# Fitting a nanobody to a nucleotidyl transferase domain

How can one binder cover greasy helical side chains, pair with a strand backbone and accommodate acidic groups, all within a small area? That was the problem posed by this site on a polymerase nucleotidyl transferase domain-containing protein from Cyanobacteriota. All structures and binding outcomes here were computed rather than measured.

Target sequence: MTRQLQRETVLIKVRSARTTLEAMGVRSLHLFGSVARNQATQSSDVDFVVEFSHPVGFFQLLQVQHYLEDLLERPVDVGTLAALKAHLRQPVLEDMICVF

Starting nanobody (VHH): EVQLLESGGGLVQPGGSLRLSCAASGFTVRDYFMSWVRQAPGKGPEWVSAISPEEGNTDYADSVKGRFTISRDNSKNTLYLQMNSLRAEDTAVYYCAKLNPVLLFREDYRGQGTLVTVSS

Modelled complex:
Amino acid sequence: MTRQLQRETVLIKVRSARTTLEAMGVRSLHLFGSVARNQATQSSDVDFVVEFSHPVGFFQLLQVQHYLEDLLERPVDVGTLAALKAHLRQPVLEDMICVF
Amino acid sequence: EVQLLESGGGLVQPGGSLRLSCAASGFTVRDYFMSWVRQAPGKGPEWVSAISPEEGNTDYADSVKGRFTISRDNSKNTLYLQMNSLRAEDTAVYYCAKLNPVLLFREDYRGQGTLVTVSS
């Protein structure tokens, strides 16, 4: 099936993995970007903002990214709330959809 | 204009050490996540180490932990990678990268790289 990636499909899949993501330290996850706008193409990355329940290292973020890539069978990009405060808050905030 | 210039690569014997440098211009290194990435011949890119903005918290891939140390000198706007106890599998082109402030694993800029060859 080569249909475009739909926002609702992403939400269902990621929500079903909530317990696993929480066991990896994820407190909340928000979808943004082209998938959140339902404008994704076959080449689009899936973009998330992640918040952890405790401080984590860079490679824990990478583990979460790889897990989501395996789950969705697509490239995934992750960011943090700290990164959002730096320069590009408004466009991301306008797009964000709470996954959990 | 943002520029990243890596240096310090070369040929070294197993067990040896090298120190890589990344001179940055056009931005303040302290303000961004910075990383070292390497690419061995015929392989995809591999994240090696990263340093956080301001506080300078560091993290490392398991394959280099205990042997490599990332650091920065804010007065010289320069990032470093101290590589000790080098092994043949560390042979790669090493790149310094400025990471995207929103999406951590998306690079805004990457240097041209410096070759490290570990061979007896």
């Amino acid at each position: 099936m080569t249909r475009q990636l739909q926002r609702e499909t992403v939400l269902i899949k990621v929500r079903s993995a909530r317990t696993t993501l929480e066991a990896m330290g994820v407190r909340s996850l928000h979808l943004f970007g082209s998938v959140a706008r339902n404008q994704a193409t076959q080449s689009s990355d899936v973009d998330f903002v992640v918040e952890f329940s405790h401080p984590v290292g860079f490679f824990q973020l990478l583990q979460v990214q790889h897990y989501l890539e395996d789950l969705l069978e697509r490239p995934v990009d992750v960011g943090t709330l700290a990164a959002l405060k730096a320069h590009l808050r408004q466009p991301v905030l306008e797009d964000m959809i709470c996954v959990f | 204009e943002v520029q990243l210039l890596e240096s310090g690569g070369g040929l070294v014997q197993p067990g040896g050490s090298l120190r890589l440098s990344c001179a940055a211009s056009g931005f303040t290194v302290r303000d961004y996540f910075m990383s070292w990435v390497r690419q061995a011949p015929g392989k995809g890119p591999e994240w090696v180490s990263a340093i956080s903005p301001e506080e300078g918290n560091t993290d490392y891939a398991d394959s280099v932990k205990g042997r490599f140390t990332i650091s920065r000198d804010n007065s010289k706007n320069t990032l470093y990678l101290q590589m000790n106890s080098l092994r043949a599998e560390d042979t790669a082109v090493y790149y310094c990268a400025k990471l995207n402030p929103v999406l951590l694993f998306r690079e805004d800029y990457r240097g041209q790289g410096t070759l490290v060859t570990v061979s007896s």

Numbering runs sequentially along each chain, without an antibody scheme. Residues belong to the binder unless labelled as the target's. Each round began from the best design so far.

## CDR3 along the target's strand and helix

Round 1 made the change L103F in CDR3, where leucine had rested against target F32 and D77. The variant was predicted to outbind the starting design and was carried forward. The ring kept both partners and added target D47 and V78, while L104 reached target F58. A broader side chain probably covered the strands more fully.

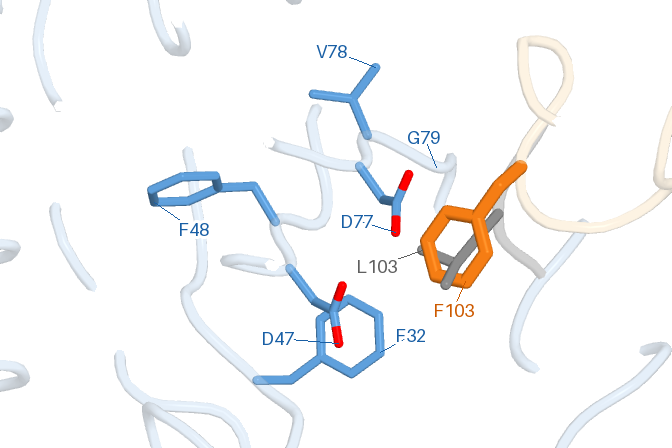
L103F, with the old side chain in gray, the new one in orange and target residues, including F32, D47, D77 and V78, in blue. Here and below, any dashes link polar atoms that lie close in one sampled model; the text goes by what most predictions agree on, which may be fewer bonds.

Round 2 tried F103V, replacing the ring that lay across target F32, D47, D77 and V78. Benchmarked against the best design so far, it ranked lower for predicted binding, so F103 stayed. Valine touched only target D77, suggesting that a short side chain branched near the backbone could not span this surface.

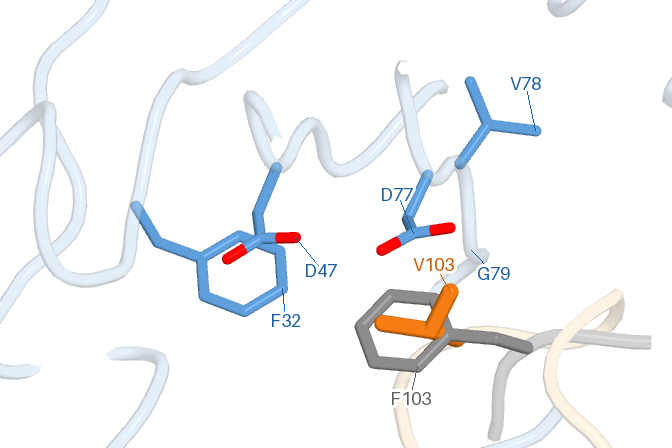
F103V beside target F32, D47, D77 and V78.

Round 3 combined L99T, L104I and F105M. All three original residues touched target F58, and F105 also met target L61, L62, Q65 and V78. The predicted effect was a severe impairment, and the set was dropped. No reliable bound arrangement emerged, so contacts could not explain the loss or single out a culprit.

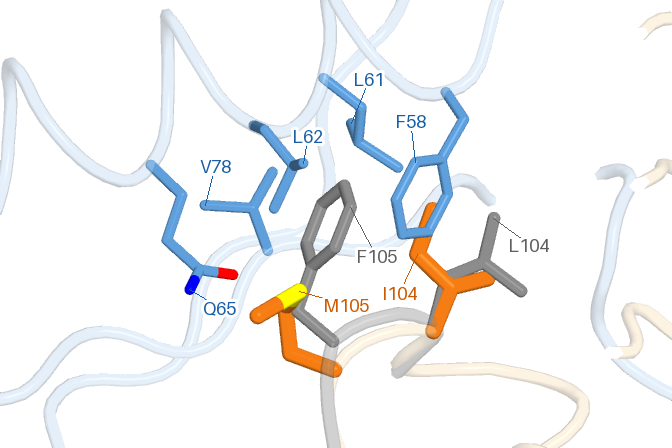
F105M and L104I with target F58, L61, L62, Q65 and V78.

Round 4 brought together R30G, F103I and F105T. R30, in CDR1, had no lasting partner, while F103 covered the target's strands and F105 leaned on its helix. This variant was probably a worse binder and was set aside. I103 lacked the contact with target V78. T105 lost target F58 and L61 but formed hydrogen bonds to target Q65, D77 and the V78 backbone. The new bonds apparently did not offset the combined losses.

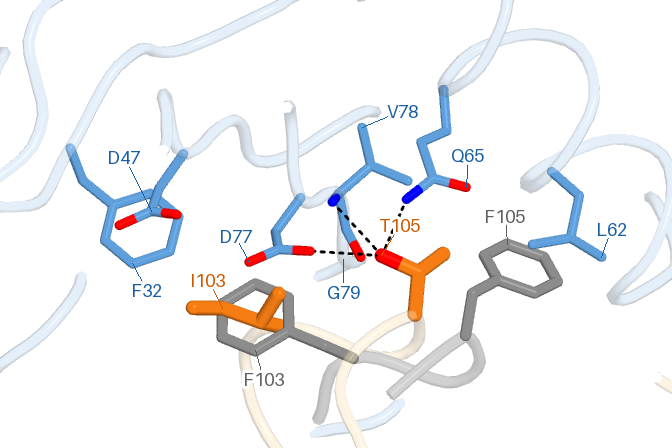
F105T and F103I among target F32, D47, Q65, D77 and V78.

Round 5 tested F105T alone, removing the ring from target F58, L61, L62, Q65 and V78. With this change applied, binding was expected to persist about unchanged, and F105 was retained. Threonine still touched target L61, L62 and Q65, and it hydrogen-bonded to the target V78 backbone. A polar bond may have compensated for the lost aromatic packing.

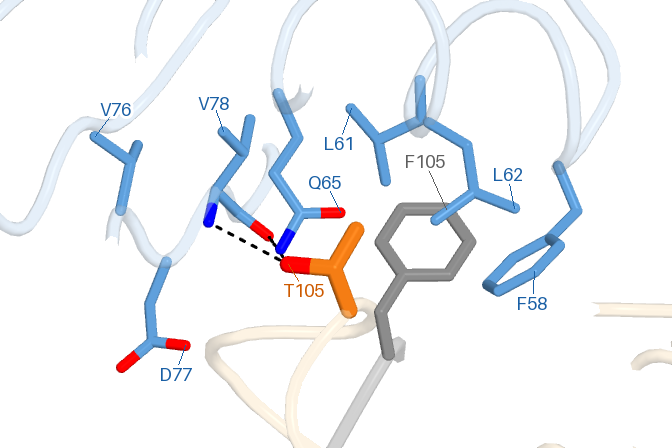
F105T near target F58, L61, L62, Q65 and V78.

Round 6 joined F33Y, F103L and F105T. F33, in CDR1, had no steady contact at this stage, whereas F103 and F105 still lay on the target's strands and helix. In predicted binding, this was a large improvement over the best design so far, and all three changes were kept.

T105 now paired its backbone with that of target V78 and hydrogen-bonded to target D77, while still touching the helix. L103 held target D47, D77 and V78, and Y33 only grazed target A83. Elsewhere, the D31 backbone bonded to target K85, P101 moved from target H87 to L88, and V102 reached target F32. Since F105T alone had been neutral and leucine had earlier trailed phenylalanine at 103, the gain may have come from Y33 or from the loops settling differently in combination.

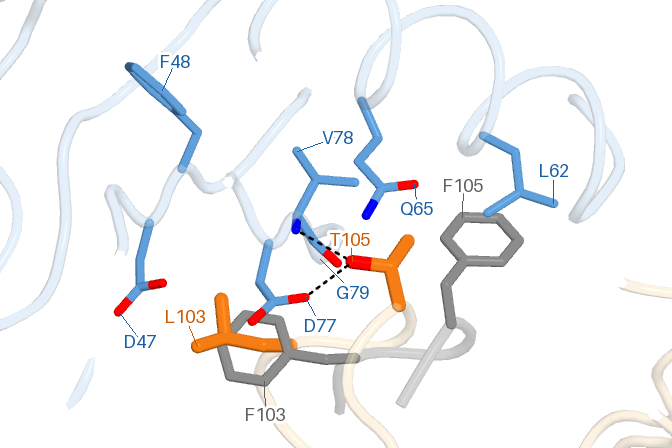
F105T and F103L against target D47, L62, Q65, D77 and V78.

## CDR2 and the other loops

Round 7 introduced D59M in CDR2. The aspartate had nestled against target G57, F58 and F59, hydrogen-bonding to the backbone of the latter two. The variant was predicted to underperform the best design so far by a wide margin and was discarded. Methionine only touched target F58, and both A50 and A61 lost their contacts. Backbone NH groups at the start of a helix lack partners within it, so the carboxylate had probably capped them as methionine could not.

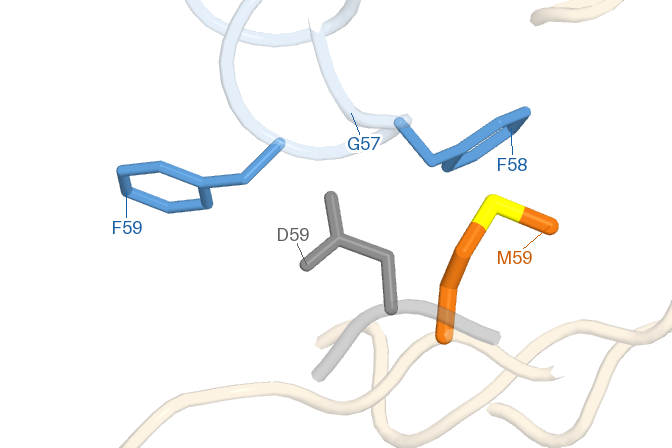
D59M beside target G57, F58 and F59.

Round 8 made P53E at a CDR2 position with no regular target contact. Compared with the best design so far, it ranked about equally for computed binding and was not adopted. The glutamate formed a salt bridge with target K85. Such pairs often yield little at an interface's edge, where water competes for both charges.

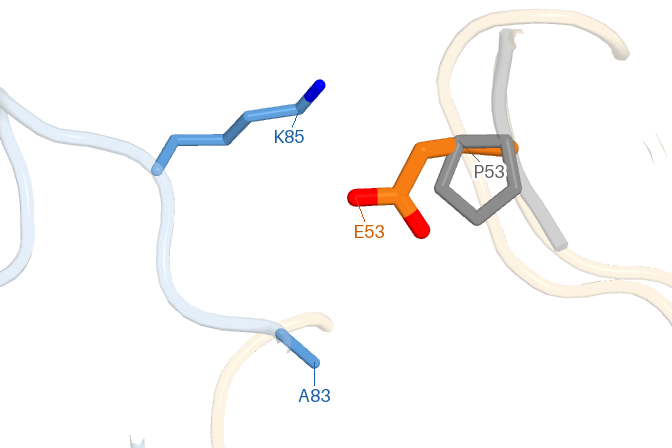
P53E near target A83 and K85.

Round 9 paired R30N in CDR1 with L103I in CDR3. R30 had no steady partner, and L103 lay on target D47, D77 and V78. A large impairment of binding was predicted, so neither change was kept. N30 also found no partner, I103 touched target F32 and D77 but lost the other two, and D31 lost its bond to target K85. The contacts pointed toward position 103, although this pair could not establish that.

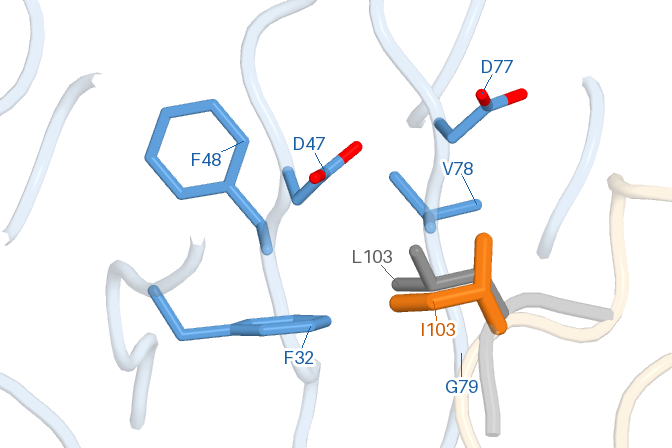
L103I with target F32, D47, D77 and V78.

Round 10 tried D59L, again replacing the aspartate bonded to the backbone of target F58 and F59. The result was modelled as a far worse binder, and D59 stayed. Leucine touched only target F58. It resembles aspartate in shape but cannot accept side-chain hydrogen bonds, which strengthened the inference that this helix end needed a polar cap.

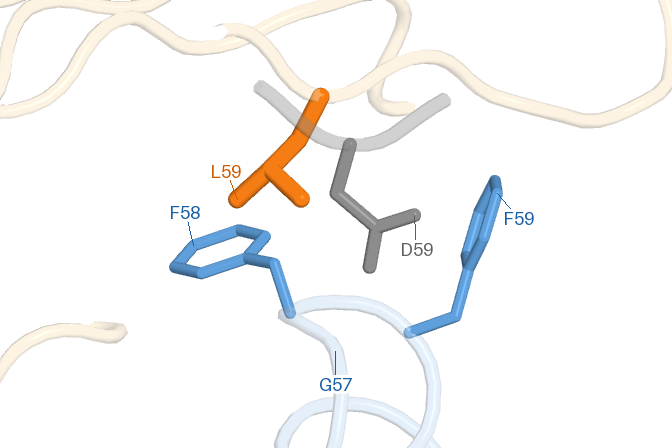
D59L next to target G57, F58 and F59.

## The CDR3 side chains from 102 to 106

Round 11 combined V102F, L104V and T105F. V102 had touched target F32, L84 and V92, and L104 target L61 and A83. Both L104 and T105 had paired with the target V78 backbone. With these changes applied, binding was expected to weaken sharply, and they were rejected. F102 reached target V49 and G79, while V104 and F105 met target F58, but the backbone pairing vanished. The bulky rings may have pushed the loop out of register with the strand.

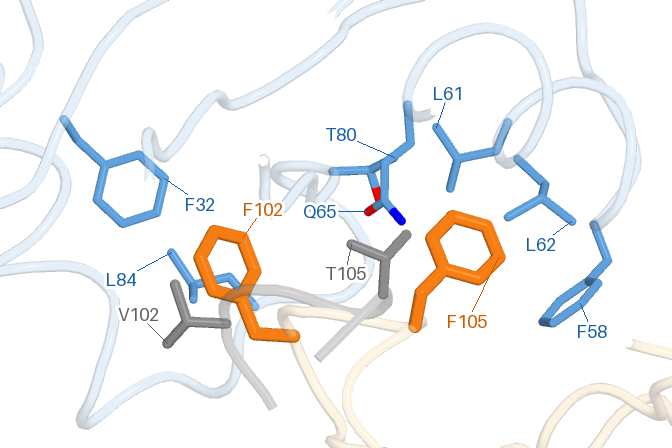
T105F and V102F among target F32, F58, L62, Q65 and L84.

Round 12 isolated L103I, at the leucine covering target D47, D77 and V78. In predicted binding, it was a long step backward, so L103 remained. Isoleucine touched only target D77, and T105 lost both its bond to that residue and its backbone pairing with target V78. This change alone could therefore account for round 9. Like valine, isoleucine branches at the beta carbon, a shape that seemed to fit poorly here.

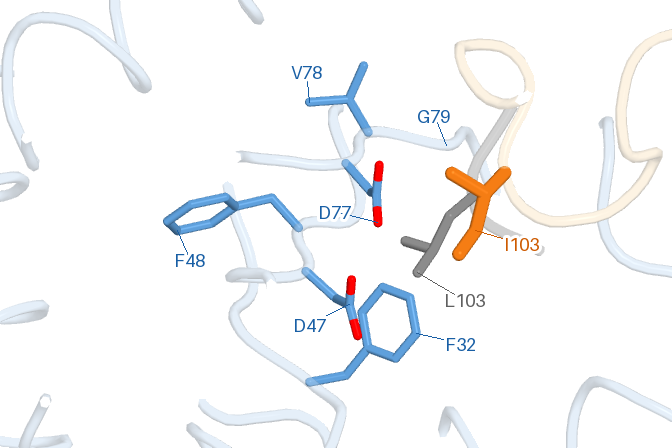
L103I beside target D47, F48, D77 and V78.

Round 13 tested L104V alone, shortening the side chain that touched target L61 and A83. The variant was predicted to match the best design so far, and leucine was retained. Valine lost that packing but preserved the backbone bond to target V78. The main chain seemed to matter more here, and L104V alone did not explain round 11.

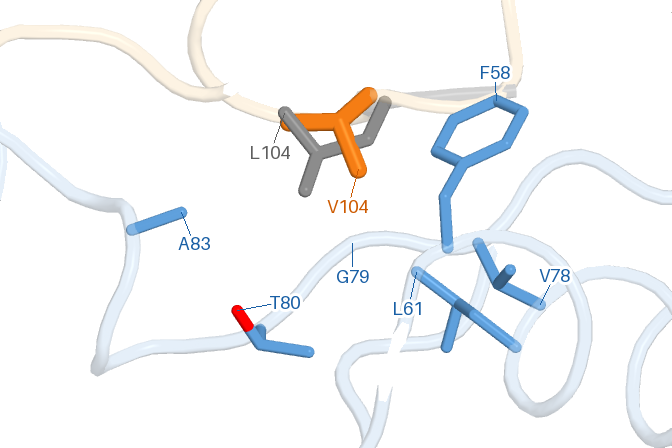
L104V near target L61, V78 and A83.

Round 14 made R106K, where arginine had formed salt bridges with target D45, D47 and D77. Against the best design so far, it ranked about equally for predicted binding, and R106 stayed. Lysine rested on target D77 without those bridges. Perhaps a positive charge near the acidic cluster was enough, though no uncharged residue was tried.

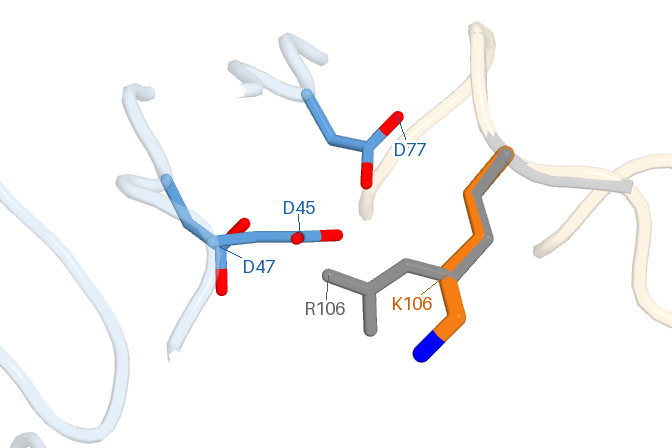
R106K facing target D45, D47 and D77.

## The rim and the helix face

Round 15 paired P53A in CDR2 with E107I in CDR3, neither position having a steady target contact. The predicted effect on binding was an improvement, and both changes were carried forward. Neither new residue engaged the target, although Y33 settled more fully on target A83, so contacts explained little. Removing a negative charge beside R106 might have eased repulsion from the target's aspartates, but neither change was tested alone.

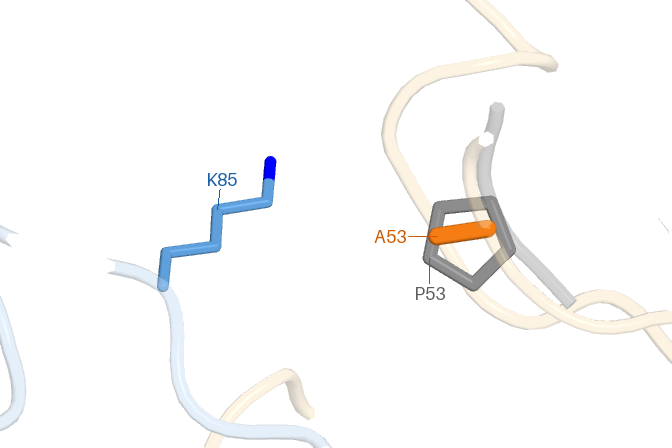
P53A near target K85.

Round 16 combined A50Y and T105Y. A50, in CDR2, had touched target F58, while T105 had lain against the helix and bonded to target Q65, D77 and V78. The variant was modelled as a much worse binder and was dropped. Both tyrosines touched target F58, and Y105 bonded to the helix backbone, but threonine's hydrogen bonds disappeared and W47 lost target L62. Two added rings may have crowded the same helix face.

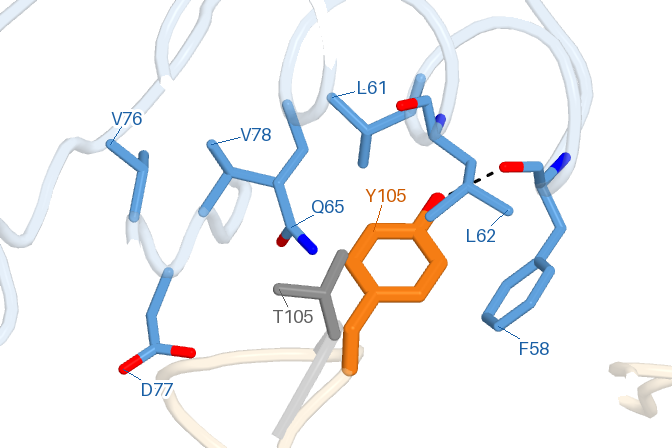
T105Y with target F58, L62, Q65, D77 and V78.

## What this target wants from a binder

The best design overall came from round 15. It carried F33Y, P53A, F105T and E107I, with position 103 back at leucine, and ranked far above the start in predicted binding.

Final sequence: EVQLLESGGGLVQPGGSLRLSCAASGFTVRDYYMSWVRQAPGKGPEWVSAISAEEGNTDYADSVKGRFTISRDNSKNTLYLQMNSLRAEDTAVYYCAKLNPVLLTRIDYRGQGTLVTVSS

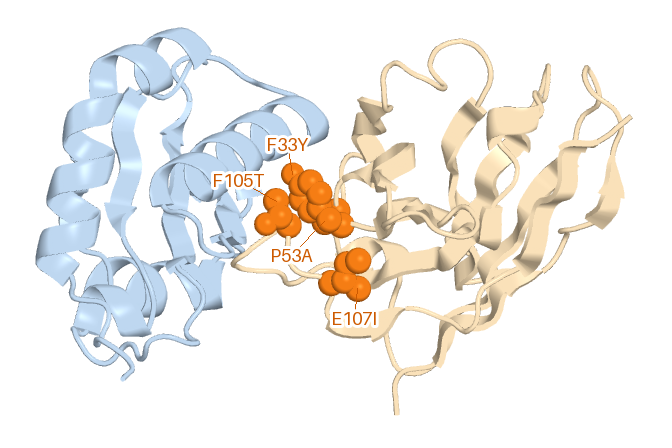
The final complex, with the target in pale blue, the binder in pale orange and side chains that differ from the start as orange spheres.

The predictions favored two polar anchors: D59 capping the helix at target F58 and F59, and the backbone of positions 104 and 105 pairing with target V78. Nonpolar packing surrounded both. W47, A50, A61 and L99 covered the target's helix, while P101, V102 and L103 met its strands and neighboring surface.

They favored leucine or phenylalanine at 103 and, alongside Y33 and L103, a small, hydrogen-bonding threonine at 105. Position 104 accepted leucine or valine, and 106 arginine or lysine. At the rim, A53 and I107 were favored as a pair.

The predictions argued against hydrophobic replacements at 59, beta-branched residues at 103, and combinations that put large rings at 105 together with 50 or 102. Added bulk was disfavored when it came at the cost of hydrogen bonds to the target's strand.